The target is 2-(acetamidomethylene)succinate hydrolase, or possibly one domain of it, and the binder is a 125-residue nanobody, numbered sequentially along its chain. Every structure and change in binding described here is computed, not measured.

Target: MASHSLGLSLHEAARRMGVPFTLENEPVDRFVEVNGINLHYLEWGNTDRPTILMLHGISQQAHSWDFISLPLSVDYRVIALDQRGHGDSDWSPNGYYSTDIYVGDIEGVVGAMGLENFHLMGHSMGGRNSLAWASGRPGVLKSLTIVDTGPETQRAGARIASSSFASCLMNSTRWMNLPLG

Starting nanobody: QVQLQESGGGLVQAGGSLRLSCAASGRTESIKMTGWFRQAPGKEREFVATIFWYYGSTYYTDSVKGRFTISRDNAKNTVYLQMNSLKPDDTAVYYCAAYLRGSGTYDDESKYAYWGQGTQVTVSS

Here is the predicted structure of the unmutated complex.
Amino acid sequence: MASHSLGLSLHEAARRMGVPFTLENEPVDRFVEVNGINLHYLEWGNTDRPTILMLHGISQQAHSWDFISLPLSVDYRVIALDQRGHGDSDWSPNGYYSTDIYVGDIEGVVGAMGLENFHLMGHSMGGRNSLAWASGRPGVLKSLTIVDTGPETQRAGARIASSSFASCLMNSTRWMNLPLG
Amino acid sequence: QVQLQESGGGLVQAGGSLRLSCAASGRTESIKMTGWFRQAPGKEREFVATIFWYYGSTYYTDSVKGRFTISRDNAKNTVYLQMNSLKPDDTAVYYCAAYLRGSGTYDDESKYAYWGQGTQVTVSS
Repeated sequence: MASHSLGLSLHEAARRMGVPFTLENEPVDRFVEVNGINLHYLEWGNTDRPTILMLHGISQQAHSWDFISLPLSVDYRVIALDQRGHGDSDWSPNGYYSTDIYVGDIEGVVGAMGLENFHLMGHSMGGRNSLAWASGRPGVLKSLTIVDTGPETQRAGARIASSSFASCLMNSTRWMNLPLG
Repeated sequence: QVQLQESGGGLVQAGGSLRLSCAASGRTESIKMTGWFRQAPGKEREFVATIFWYYGSTYYTDSVKGRFTISRDNAKNTVYLQMNSLKPDDTAVYYCAAYLRGSGTYDDESKYAYWGQGTQVTVSS
């Protein structure tokens, strides 16, 4: 498991931030090949539990979800994806990044991992990508949750995360501010 | 095309230390993780340790935890395996491998696309 830059473990940091968790679960680093590139993801929890796919915002990463993924991993299989150009995922070969490209990646991940009747959660950019992917695909998702620091509208069954969820995500992002290189 | 060159193997007394190096050359920008595997005589090759490029996450097989440390120097495109408190059971050919393609996880040797030629480590009792 990666250590926080202050020398704290994930679980110690989570306790200090008041994150409620009952098991000291740890993520496993994995890869899925889609659209000619390798995308890294963190997998938490038991693989036979209902799946949540989590999409970070711009300039964030799969570990940005740690304080949310940790407590959820008791009851869910959590997949926190590094979207292309982020974290340990490949960059776009031609340097272009658009919503259509990200949507194609989500479709590739869903297909390659065989995800059905799953939960999708997205923050900011990841929320926009989630909504765009879900558009025209009625009945594929069990739920869609959009996390943002500001107001969100509910569309196609999307739910707006509480302010406590948004605060937890921001704290998790700060915890995982590891040095590059 | 990526080339990997191991160095640092040799003969050492039990309880001693060695540091293996794996220098990468060629098109190294696509390497997302680098790892070490080992193969003892008559045994299948087994995972030892790996390190990820961006986060620097490290993973170790249970038998080496606390004794071996994997690290990297991205400026030199080099990964190191510091092996302390060596035991005769650590005797093996150690291979450096780089992971480029395919779905999988860090300990699945079939997902590593590039391999070095190996370096012998012999731990005498």

The site combines a target strand running from Val28 to Glu33, nearby Asn38 and His40, a patch around Gln61, His63 and Asp82, and a loop from Gly87 to Trp91. It is largely polar and acidic, with Phe31 offering an aromatic surface. The binder's CDR2 spans the site, CDR1 meets Phe31 and Asp90, and CDR3 follows the strand.

The Lys32Arg/Thr58Ser variant is predicted to bind more strongly than the start. In CDR1, Lys32 touches target Phe31 and forms a salt bridge with Asp90. Arg32 keeps Phe31 but trades Asp90 for contact with Asp88 and a hydrogen bond to the Ser89 backbone, which may suit its broad guanidinium group. In CDR2, Thr58 only grazes target Met1, and serine makes no lasting contact. Binder Tyr55 also gains a backbone hydrogen bond to Asp88. Both swaps are kept.

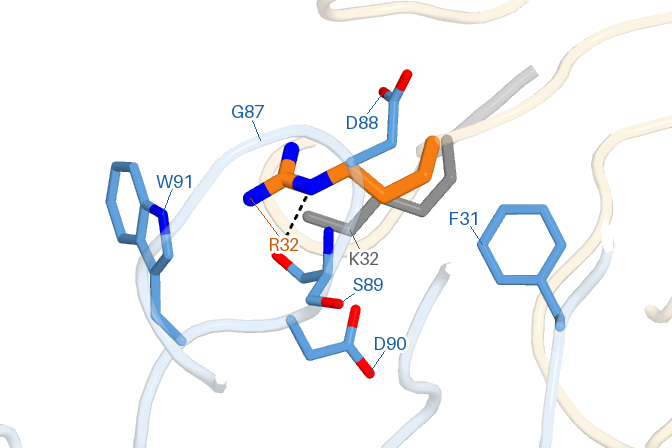
Lys32Arg near target Phe31, Asp88, Ser89 and Asp90, with the old side chain gray, the new one orange and target residues blue. Throughout, dashed lines are the polar contacts of just the one model drawn; some don't hold up in repeat predictions, and the text doesn't count them.

Modelling Met33Ile/Trp53His suggests better binding than the best design so far. CDR1's Met33 rests on target Phe31, whereas isoleucine has no steady partner, and CDR2's position 53 just brushes Asp88 with either ring. Binder Leu100 gains contact with Phe31 while Arg32, Phe52 and Tyr99 lose it. These contacts do not explain the gain, but both swaps carry forward.

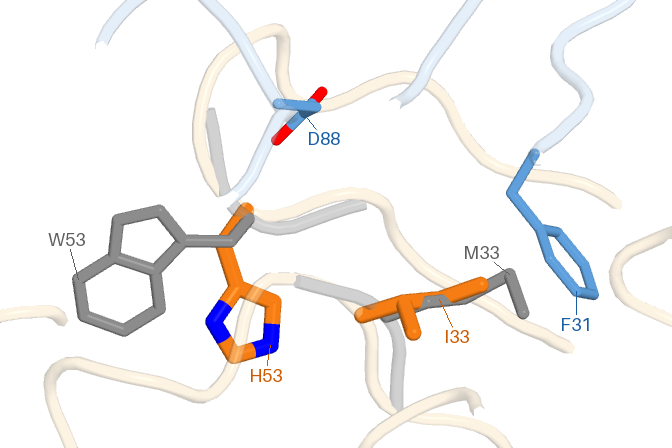
Trp53His and Met33Ile with target Phe31 and Asp88.

The predicted grip of the Ser57Tyr/Gly102Met variant loosens sharply, and no reliable pose emerges. In the best design so far, CDR2's Ser57 hydrogen-bonds to target Asp29, and the backbone of CDR3's Gly102 to Glu33. Bulky replacements could crowd either close approach. The variant is dropped.

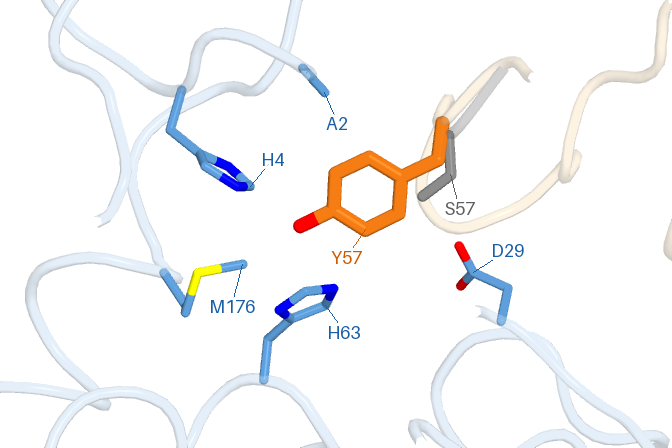
Ser57Tyr laid onto the earlier pose, near target Asp29, His63 and Met176.

Under Ser103Gly/Thr105Asp, both in CDR3, predicted affinity goes up. Ser103 touches target Val32 and hydrogen-bonds to the Glu33 backbone, whereas Gly103 bonds through its own backbone to Asn38. Thr105 only skims Arg30 and Phe31, but Asp105 forms a salt bridge with Arg30. Binder Ile33 and Phe52 also settle against Phe31. A more pliable loop and a matched charge may both help, and the pair joins the best design so far.

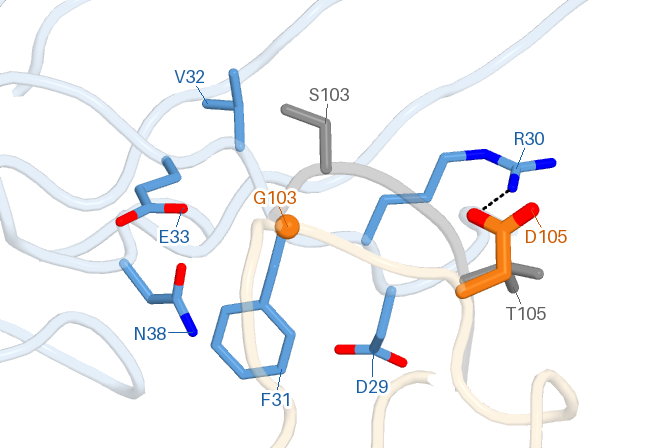
Ser103Gly and Thr105Asp with target Arg30, Val32, Glu33 and Asn38.

The Ile33Asn/Tyr55Arg variant is expected to bind much less strongly and is set aside. Polar Asn33 retains little of isoleucine's contact with target Phe31. CDR2's Tyr55 nestles among target His40, Gln61, His63, Asp82, Gly87 and Asp88, hydrogen-bonding to Asp82 and the Ala62 backbone. Arginine keeps only His63, reaching instead to His4 and Met176, so a positive charge seems no substitute for tyrosine's fit despite the nearby acids. Binder Tyr54 also loses its packing against Asp88, and Gly103 its bond to Asn38.

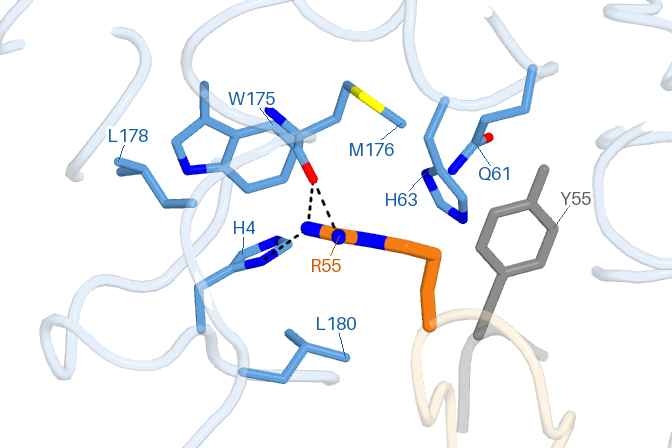
Tyr55Arg among target His4, Gln61, His63 and Met176.

Modelling His53Lys/Tyr99His suggests far poorer binding, so neither swap stays. Position 53 remains at the fringe of target Asp88. In CDR3, Tyr99 lightly touches Asn38 and Asp90, and histidine only Asp90. Binder Tyr54 gains packing and a hydrogen bond with Gln61, while Ile33 leaves Phe31. Such modest changes do not readily account for so large a loss.

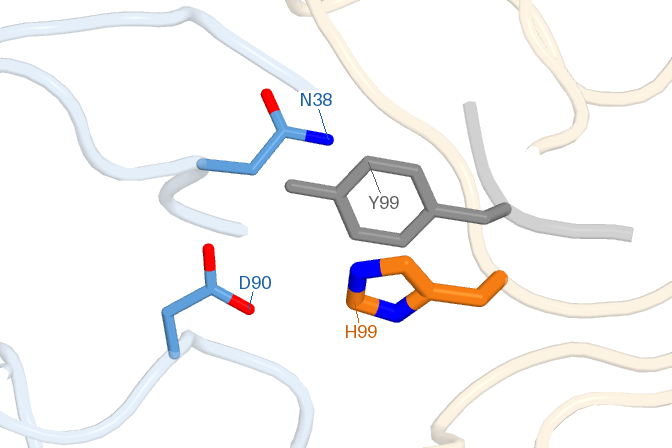
Tyr99His beside target Asn38 and Asp90.

The modelled grip of the Phe52Asn/Gly56Phe variant loosens greatly, with no dependable placement on the target. CDR2's Phe52 lies against target Asp29, Phe31, His40 and Asp88, a span that a small amide is unlikely to cover. Gly56 has no regular target contact, but a large side chain there might distort the CDR2 turn. Both swaps are discarded.

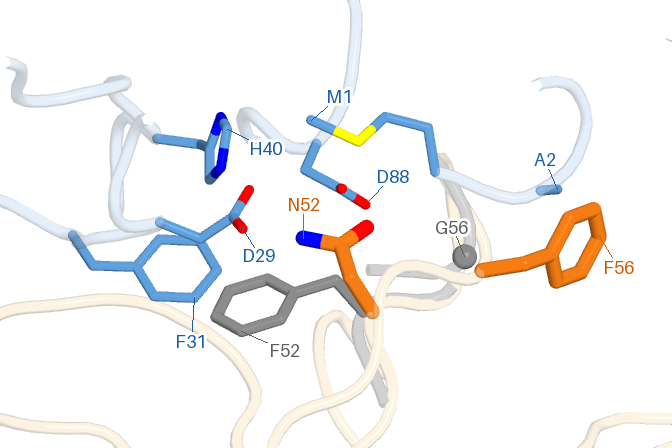
Phe52Asn and Gly56Phe overlaid on the earlier pose, with target Asp29, Phe31, His40 and Asp88.

Under His53Trp/Gly103Ser, which restores two starting residues, computed affinity goes down steeply. Position 53 again hardly meets target Asp88. Ser103 lacks glycine's backbone bond to Asn38 and merely brushes Phe31 and Val32. That lost bond is the visible difference, although the tryptophan may contribute too. His53 and Gly103 stay.

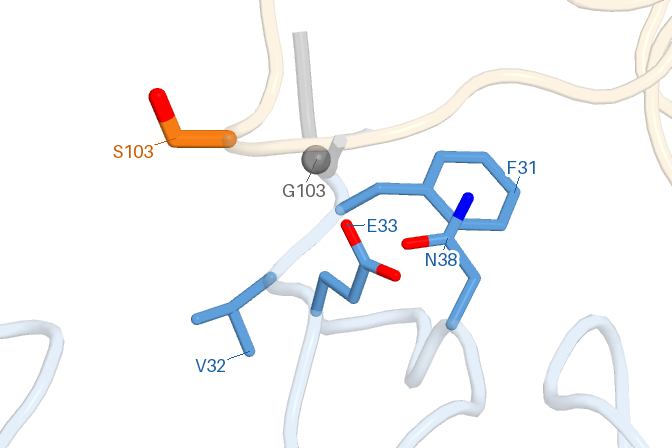
Gly103Ser near target Phe31, Val32, Glu33 and Asn38.

The Tyr55His/Tyr59Phe variant is predicted to bind far less strongly, and its pose is uncertain. CDR2's Tyr59 leans on target Asp29 and hydrogen-bonds to both its side chain and its backbone, and phenylalanine has no hydroxyl for such bonding. The shorter His55 may fall short of Asp82 and Ala62. Keeping rings at both positions appears insufficient, and the tyrosines are retained.

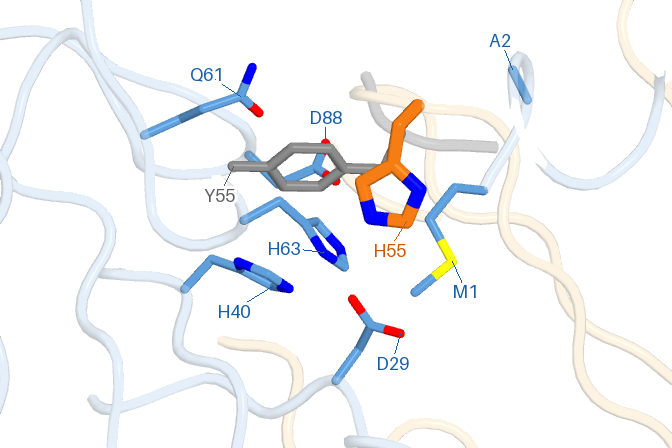
Tyr55His placed on the earlier pose, near target His40, Gln61, His63 and Asp88.

Predictions for Phe52Arg/Asp105Glu suggest much poorer binding, with a shifted pose. Of phenylalanine's target partners, Arg52 keeps only Phe31. Glu105 preserves the charge but loses the Arg30 salt bridge, perhaps through its extra length or the shift itself. Binder Arg101 now pairs with Asp90, Arg32 bonds to the Gly87 backbone and Tyr54 meets Gln61. However, Arg32 loses contact with Asp88, Tyr54 its backbone bond to that residue, and Ile33 its hold on Phe31. The variant is not kept.

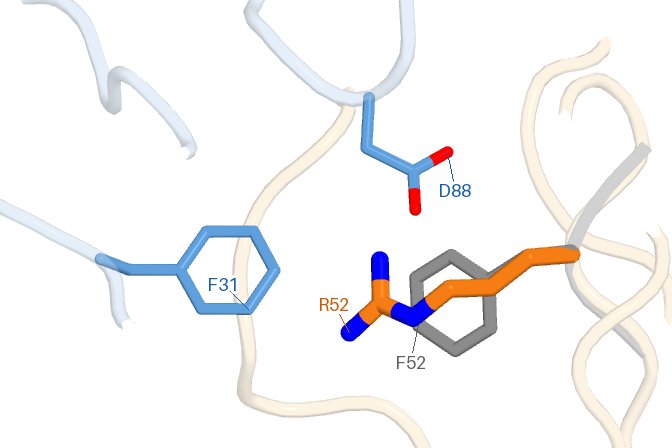
Phe52Arg with target Phe31 and Asp88, the old binder laid onto the new pose.

The grip of the Phe52Ser/Tyr55His variant is predicted to loosen markedly, and the nanobody docks differently. Both positions abandon their former partners: Ser52 meets target Trp91, and His55 meets Asp90, Trp91 and Pro93. The two large rings plausibly fix the original orientation, and both remain in the best design so far.

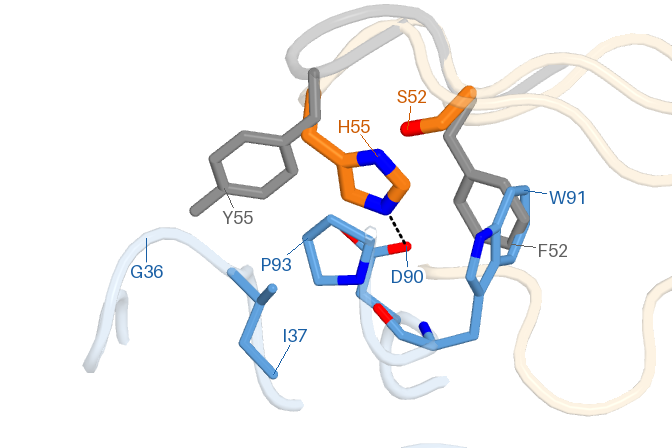
Tyr55His and Phe52Ser near target Asp90, Trp91 and Pro93, with the old binder superposed on the new pose.

Under Tyr55Lys/Tyr59Val, expected affinity falls a long way, and no trustworthy pose is found. Flexible lysine lacks the flat face that Tyr55 presents around target His40 and His63, while valine's side chain cannot hydrogen-bond to Asp29. Either loss could matter, and neither swap is adopted.

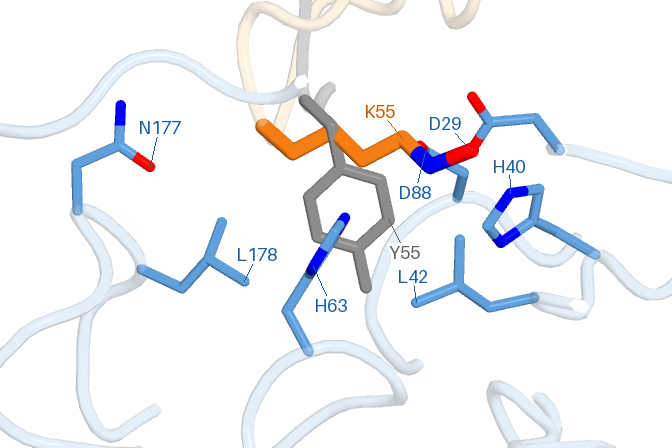
Tyr55Lys near target Asp29, His40, His63 and Asp88.

The Phe52Asn/Ser57Asn variant is expected to bind much more weakly, and it cannot be placed with confidence. Asn52 again removes the ring beside target Phe31 and His40. Asn57 could in principle replace serine's hydrogen bond to Asp29, but needs more room and a different geometry. The best design so far is unchanged.

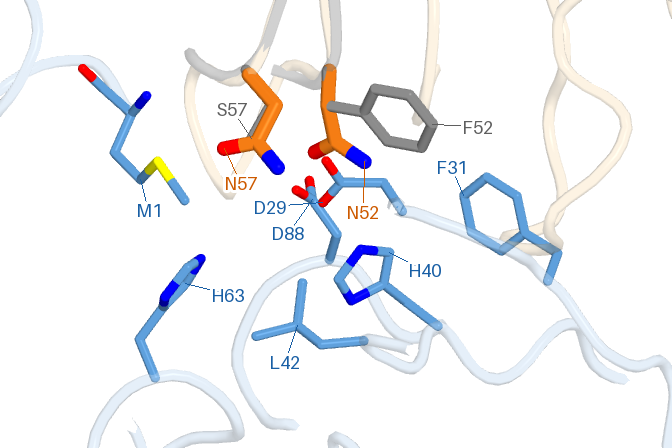
Phe52Asn and Ser57Asn set onto the earlier pose, with target Asp29, Phe31, His40 and Asp88.

Modelling Ile33Ala/Gly103Ser points to far poorer binding, without a credible pose. Alanine offers target Phe31 less nonpolar surface than isoleucine does, and serine may again disfavor the backbone shape that reaches Asn38. The pair is dropped.

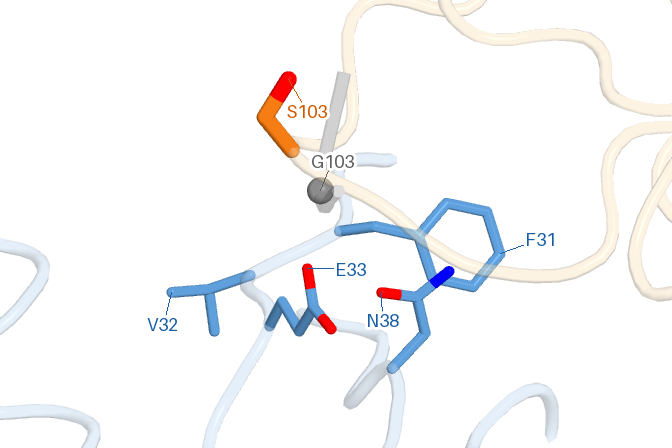
Gly103Ser on the earlier pose, beside target Phe31, Val32, Glu33 and Asn38.

The computed grip of the Tyr55Asn/Gly103Thr variant loosens severely, and its position on the target is unresolved. Asparagine is probably too short to reproduce tyrosine's bonds to target Asp82 and Ala62, and branched threonine would restrict the backbone where glycine meets Asn38. Neither swap is kept.

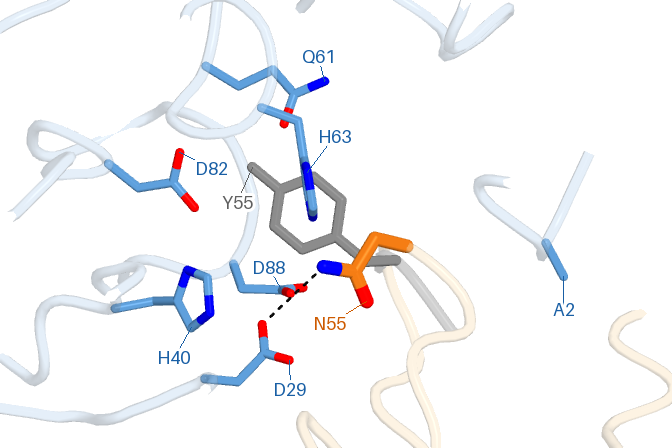
Tyr55Asn among target His40, Gln61, His63, Asp82 and Asp88.

The best design overall carries Lys32Arg/Met33Ile/Trp53His/Thr58Ser/Ser103Gly/Thr105Asp. It is predicted to bind far better than the start, with moderate confidence in its modelled interface.

Final nanobody: QVQLQESGGGLVQAGGSLRLSCAASGRTESIRITGWFRQAPGKEREFVATIFHYYGSSYYTDSVKGRFTISRDNAKNTVYLQMNSLKPDDTAVYYCAAYLRGGGDYDDESKYAYWGQGTQVTVSS

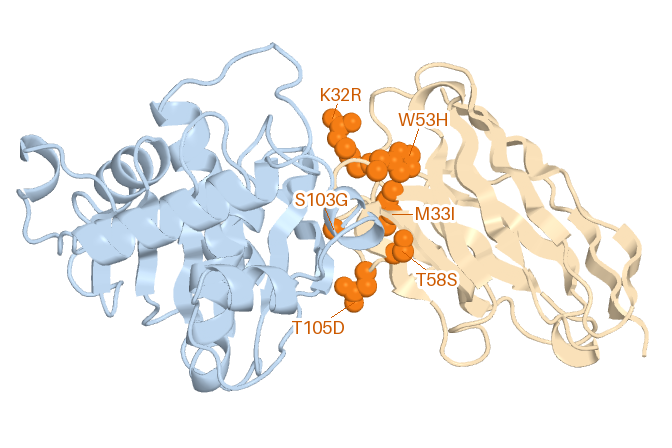
The final complex, with the target pale blue, the binder pale orange and side chains that differ from the start as orange spheres.

Because the swaps come in pairs, individual preferences are inferences, but the predictions favor an aromatic CDR2 core. Phe52 covers target Phe31 and His40, Tyr54 lies along Gly87 and Asp88, and Tyr55 reaches Asp82 and the Ala62 backbone. Target Asp29 is best served by hydroxyl groups, from Ser57 and Tyr59. Around this core, the predictions favor nonpolar Ile33 and Leu100 against Phe31, arginine at 32 beside Asp88 and Ser89, glycine at 103 for backbone bonding to Asn38, and aspartate at 105 opposite Arg30. They argue against smaller or positively charged replacements at 52 and 55, losing the hydroxyl at 59, shrinking Ile33 or making it polar, and adding bulk at 56, 57, 102 or 103.